Substitutions in a minibinder against a Paracoccaceae heme-binding protein

The target was a heme-binding protein from Paracoccaceae, or possibly one domain of it.

Target sequence: MTDISLTVAQAIVAHSIAYGAERGWNPLSTVVVDAGGHAIAFARGDLAPPGRLELAIGKAKMAVMLGMGGTEIGEKAELRPAFFTSLAQAYGPFALPGQGGGLIKDASGRVIGGIGVTGATSQQDAEAATFAITACGFTAEI

Starting binder sequence: SRNYSKEQMSFLRLLVKMYKKSEKILAKSGGKEAKDAKQDLENIADIKDKAYGNLTVEEAKELVAQ

Here is the predicted structure of the unmutated complex.
Amino acid sequence: MTDISLTVAQAIVAHSIAYGAERGWNPLSTVVVDAGGHAIAFARGDLAPPGRLELAIGKAKMAVMLGMGGTEIGEKAELRPAFFTSLAQAYGPFALPGQGGGLIKDASGRVIGGIGVTGATSQQDAEAATFAITACGFTAEI
Amino acid sequence: SRNYSKEQMSFLRLLVKMYKKSEKILAKSGGKEAKDAKQDLENIADIKDKAYGNLTVEEAKELVAQ
Repeated sequence: MTDISLTVAQAIVAHSIAYGAERGWNPLSTVVVDAGGHAIAFARGDLAPPGRLELAIGKAKMAVMLGMGGTEIGEKAELRPAFFTSLAQAYGPFALPGQGGGLIKDASGRVIGGIGVTGATSQQDAEAATFAITACGFTAEI
Repeated sequence: SRNYSKEQMSFLRLLVKMYKKSEKILAKSGGKEAKDAKQDLENIADIKDKAYGNLTVEEAKELVAQ
């Protein structure tokens, strides 16, 4: 069994936040969830506004529940916004589609968890997510 | 596997409900409405494949009916 440990989840969170801070981006907030979408670790960068925990969780849960990264989710939602609104309303609050949500995969390609990054531009959120996951030795689907 | 959590089963039930709705729309409509329904069926199938593996649509319908 290859569930993400707390220690690894905390490292991924820390790497993503540090990545943005080192680049002078708006402060990031990051959550790592298990394969069932339940939060393991969360942190927000200094001066990050409130409400970012909820958005980060929504991005991470949406990725895990749909089995796809935030870029693909966003593309599909652009084509069928009514479908994704209905899905979010019926199941629970998903973040609106945007980059920064994604899947954490082991070397075999198995989904072992999810990530949600928010606070900067959508592309910057996705870049930080990708860096943090790969820096910790895992494969990202963002 | 077929030992899904309560949360996985709840989501699968939602997917099947939306799939059946889109099937009805596609069968009875043309134009944009049919095109949208077809896209929705494709999106649901893709989510099912990615989140539930090799579970077929027919197996999903039977499983949630229990």

All structures and binding effects described here were computed, not measured.

Trial 1. There was reason to expect that D36S would make binding weaker than in the starting design, which served as the template, meaning the best design so far. In the binder's second helix, D36 had packed against target R80 and formed a salt bridge and a backbone hydrogen bond with it. The short, uncharged serine only grazed that arginine, which probably explained the loss.

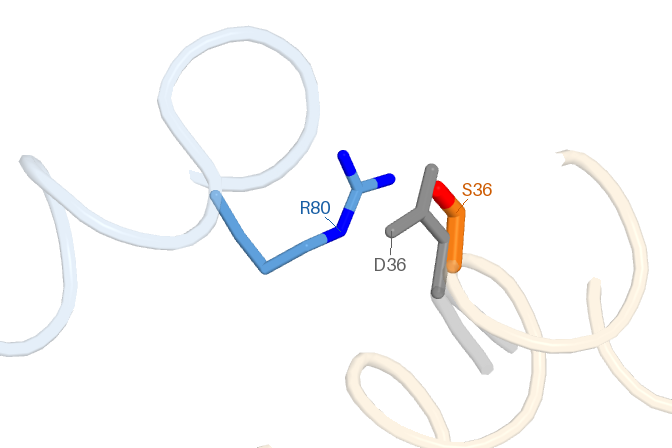
D36S beside target R80, with the old side chain in gray, the new one in orange and target residues in blue. Each close-up shows one of several predicted models, with close polar atoms joined by dashes; the text counts only contacts that most of the models share.

Trial 2. Swapping in F11Y+Q39H was predicted to leave a much weaker binder. In the first helix, F11 had rested on target M65, L66, L87 and Y91, while Q39 in the second had lain against target R80. The variant could not be placed reliably. A hydroxyl may have suited that largely nonpolar patch poorly, but neither substitution was tested alone.

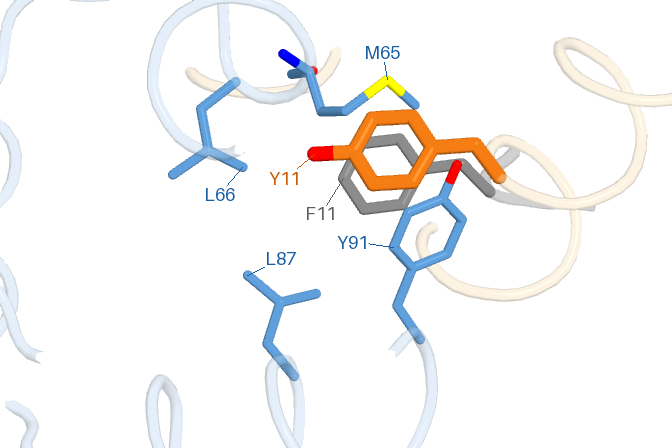
F11Y near target M65, L66, L87 and Y91, with the variant laid onto the template's pose.

Trial 3. In a word, the prediction for D36W was worse, and by a wide margin. No dependable binding arrangement emerged. Like serine, tryptophan lacked the charge to pair with target R80, and its bulk may have added crowding.

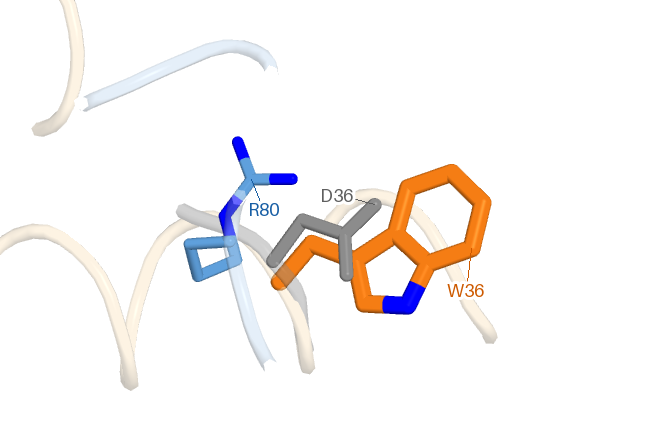
D36W beside target R80, with the variant laid onto the template's pose.

Trial 4. In the modelled complex, the I44P variant bound far less favorably than the template. I44 had packed against target F83, and with proline the binder's position became uncertain. Proline cannot donate a backbone hydrogen bond, so it probably disturbed the second helix as well as that contact.

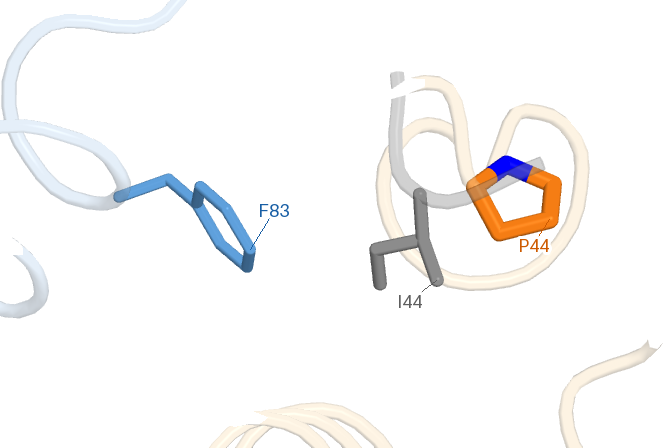
I44P beside target F83.

Trial 5. A first look at A51L suggested a sharp drop in predicted binding. A51, in the second helix, had only brushed target M65, and the variant found no convincing fit. There may have been too little room for leucine.

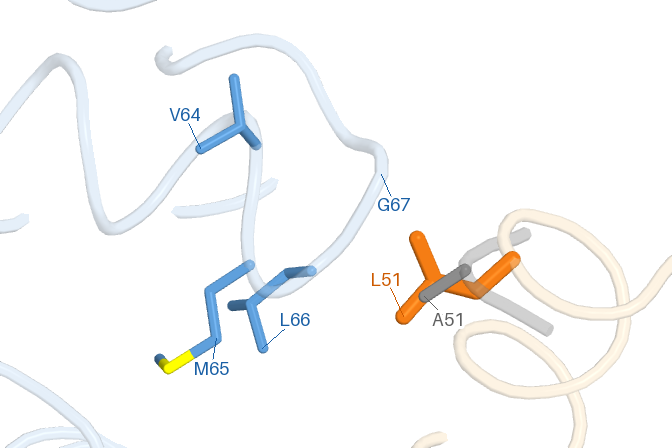
A51L near target V64, M65, L66 and G67.

Trial 6. For F11L+K50N, the computed verdict was strongly unfavorable. Binder K50 had lain along target G67 and M68 and formed a salt bridge with E72, a pairing unavailable to the shorter, neutral asparagine. F11's nonpolar patch was affected too, and with no trustworthy complex, this trial could not separate the two effects.

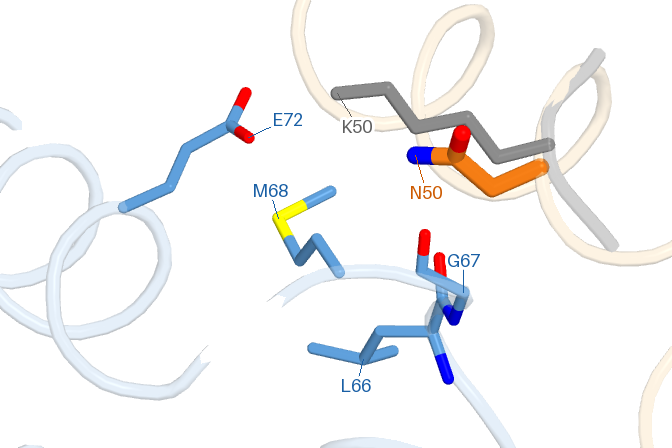
K50N near target G67, M68 and E72, with the variant laid onto the template's pose.

Trial 7. There was reason to expect that K50Q would make binding much weaker. Glutamine reached further than asparagine, yet again no reliable placement appeared. Both amides lacked lysine's positive charge, suggesting that the salt bridge to target E72 mattered.

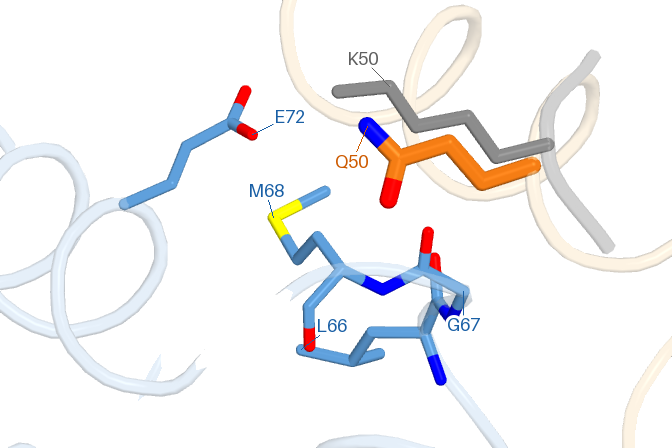
K50Q near target G67, M68 and E72, with the variant laid onto the template's pose.

Trial 8. Swapping in F11L was predicted to give a stronger binder, and this variant became the template. Leucine touched target M65 and A90, where phenylalanine had touched M65, L66, L87 and Y91. Binder Q8 also settled against M65, while L14 lost contact with A90. The contacts did not clearly explain the gain, though a smaller, flexible side chain may have fitted more easily. The result pointed to K50N as the likely liability in trial 6.

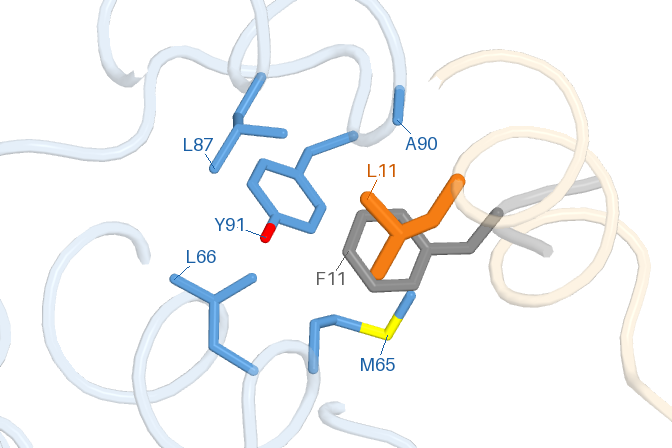
F11L among target M65, L66, L87, A90 and Y91.

Trial 9. Summed up briefly, E7S+N43A was predicted to be far worse. In the template, E7 of the first helix had leaned on target M65, and N43 of the second on target F83. Shortening both left no credible pose, perhaps through lost packing, although their separate contributions were unknown.

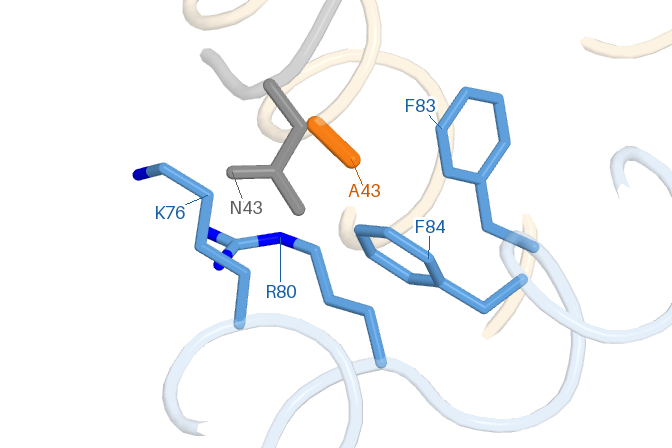
N43A near target K76, R80, F83 and F84.

Trial 10. In the modelled complex, the Q8E variant bound much less favorably than the template, without a well-defined position. Q8, in the first helix, had packed against target M65. Glutamate has nearly the same shape, so the cost probably came from placing a charge beside that nonpolar side chain.

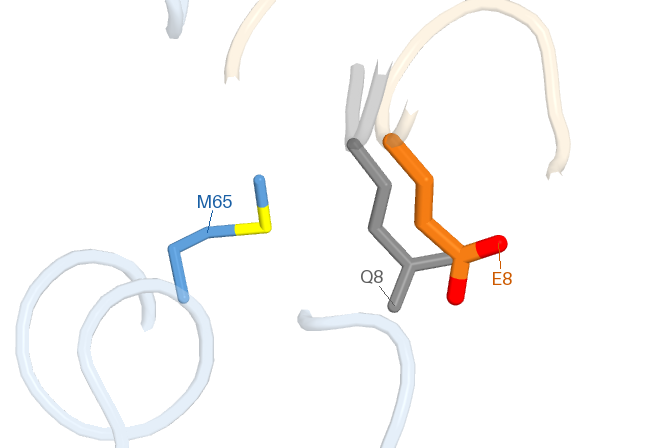
Q8E beside target M65, with the variant laid onto the template's pose.

Trial 11. On a quick assessment, L11I+M18S seemed to hurt predicted binding badly. Isoleucine met target Y91 instead of M65 and A90, while S18 still touched target F83, as methionine had. Binder Q8 lost M65, and binder N43 lost F83. Branching near the backbone at position 11 or the smaller, polar side chain at 18 could each have loosened the packing.

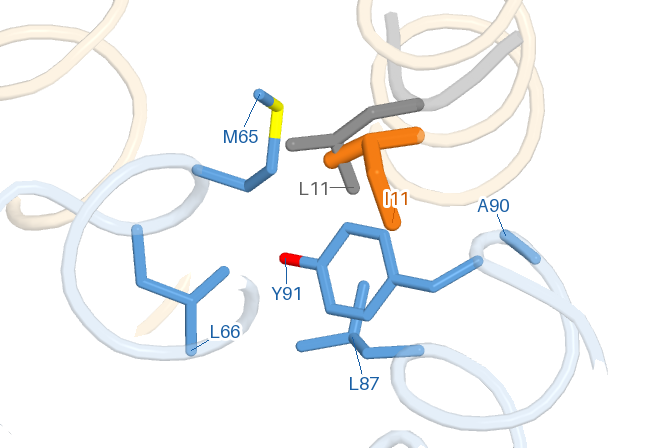
L11I among target M65, L66, L87, A90 and Y91.

Trial 12. For D40T, the computed verdict was heavily unfavorable. D40, in the second helix, had formed a salt bridge with target R80 and packed against F83. With neutral threonine, no arrangement could be trusted. As at position 36, an acid facing R80 appeared important.

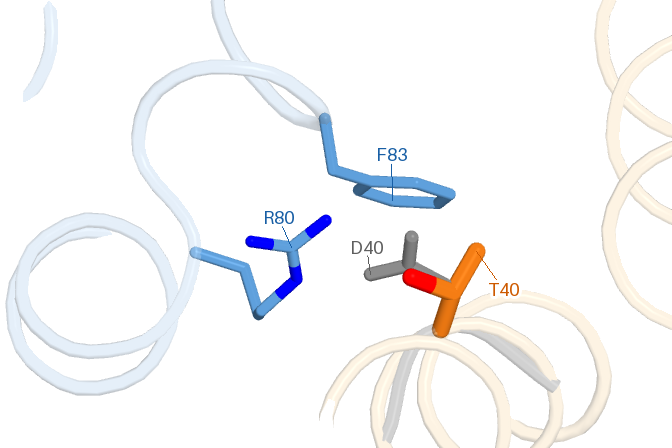
D40T near target R80 and F83, with the variant laid onto the template's pose.

Trial 13. There was reason to expect that E7A would make binding neither stronger nor weaker, so the template kept E7. Alanine preserved the packing against target M65, suggesting that the carboxylate was dispensable here. That cast suspicion on N43A in trial 9, though only indirectly, since that variant had serine at position 7.

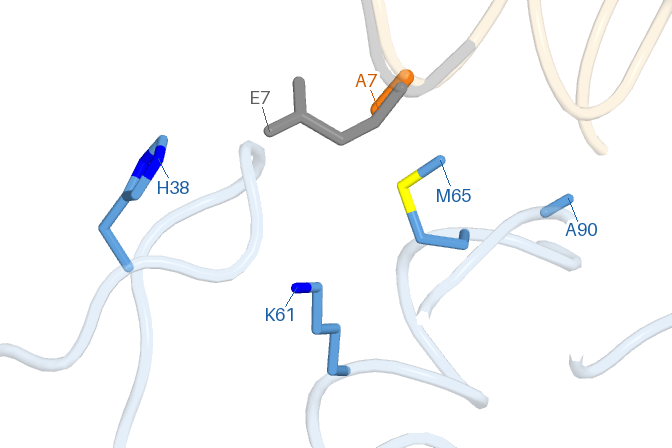
E7A near target H38, K61, M65 and A90.

Trial 14. Swapping in L14F was predicted to strengthen the binder, and the substitution joined F11L in the template. In the first helix, leucine had reached only target L87, whereas phenylalanine covered F83, S86, L87 and A90. Binder L11 exchanged A90 for target L66 and L87, and D40 added packing against R80. The broad ring probably covered this largely nonpolar stretch of target helix more fully.

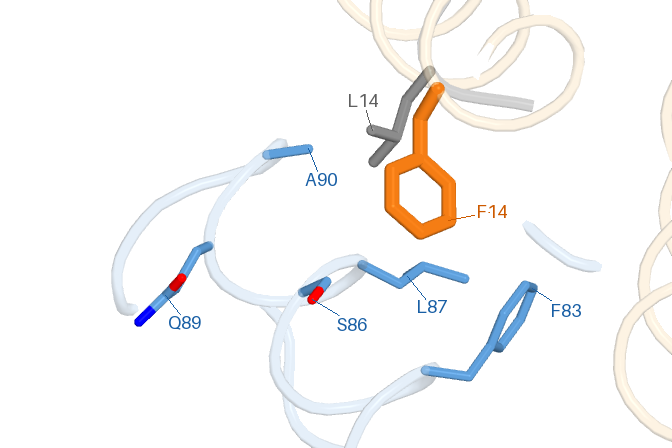
L14F against target F83, S86, L87, Q89 and A90.

Trial 15. The one-word forecast for F14I was worse. Isoleucine touched target Q89 and A90, giving up F83, S86 and L87. Binder L11 regained A90 and M18 reached S86, but packing was lost between Q8 and target M65, L11 and L87, and D40 and R80. Like leucine, isoleucine apparently could not span the surface that the ring had covered.

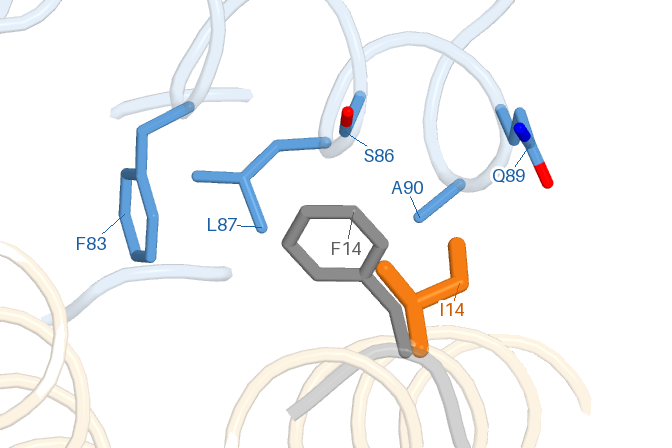
F14I against target F83, S86, L87, Q89 and A90.

Trial 16. In the modelled complex, the I47F+A51G variant bound far less favorably than the template. I47, in the second helix, had packed against target L66, but phenylalanine made no lasting contact. The binder shifted, leaving G51 skimming target A77 and P81 where alanine had skimmed M65 and L66, and binder L11 lost L87. Either the ring's bulk or glycine's tendency to loosen helices may have been responsible.

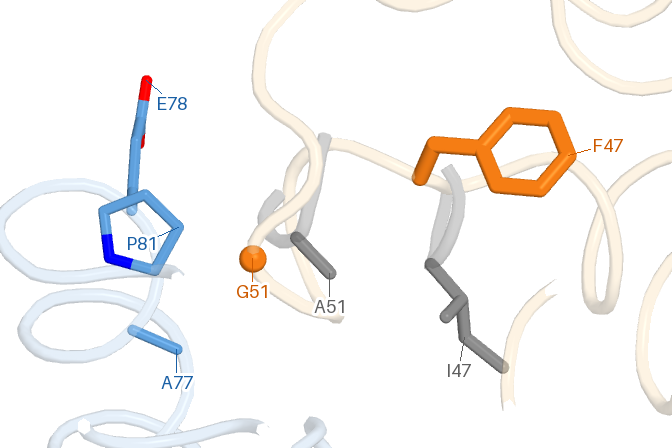
I47F+A51G near target A77, E78 and P81, with the old binder laid onto the new pose.

Trial 17. At a glance, K21E seemed neutral for predicted binding, and it was not carried forward. Neither side chain at this first-helix position touched the target consistently, which probably explained why reversing the charge mattered so little.

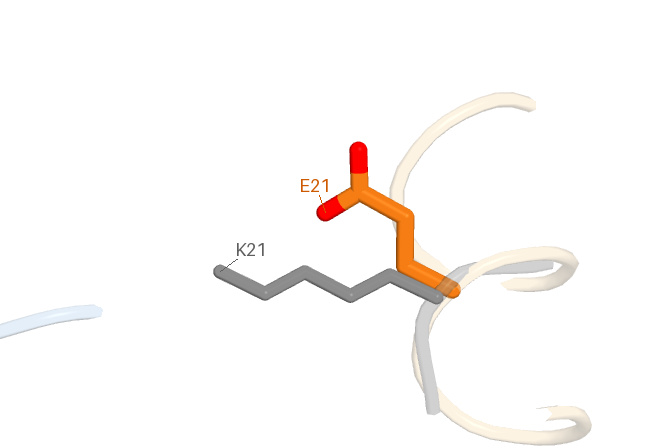
K21E, with no target residue close enough to be drawn.

Trial 18. For F14W+K48M, the computed verdict was favorable, and both substitutions entered the template. Tryptophan covered target F83, S86, L87 and A90, as phenylalanine had, while position 48 in the second helix made no steady target contact before or after. Binder Q8, L11 and M18 lost packing on target M65, L66 and F83, respectively. The larger ring was a plausible source of the gain, but the contacts did not establish this and neither substitution was tested alone.

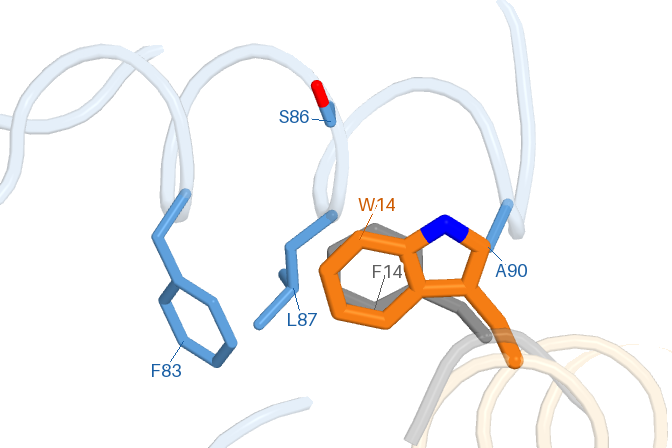
F14W against target F83, S86, L87 and A90.

The best design overall carried F11L+L14W+K48M relative to the start. It was predicted to bind far better than the starting design, with a confidently modelled interface.

Final binder sequence: SRNYSKEQMSLLRWLVKMYKKSEKILAKSGGKEAKDAKQDLENIADIMDKAYGNLTVEEAKELVAQ

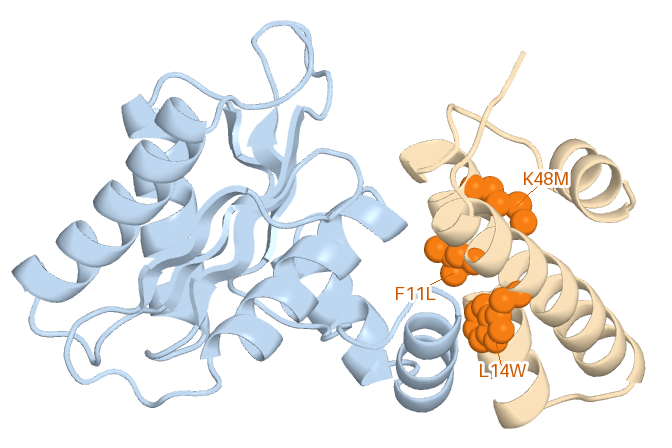
The whole final complex, with the target in pale blue, the binder in pale orange and side chains that differ from the start as orange spheres.

For this target, the predictions favored nonpolar packing from the binder's first helix: leucine at position 11 against target M65, L87 and Y91, and a large aromatic ring at 14 across F83, S86, L87 and A90. In the final model, binder S10 also hydrogen-bonded to the backbone of target A90, and E7 met H38 and K61, although alanine had earlier been tolerated at position 7.

From the second helix, the predictions favored complementary charges, with aspartates at 36 and 40 facing target R80 and lysine at 50 facing E72. Binder D46 paired with target K76, though it sat near the like-charged E72 and was never varied. Binder N43 and I44 packed on target F83, I47 and A51 on L66, and Q39 on R80.

The predictions argued against removing the charge at 36, 40 or 50, adding an acid at 8, or placing isoleucine at 14, proline at 44 or leucine at 51. Substitutions that fared poorly only in pairs called for caution, with their individual effects still unresolved.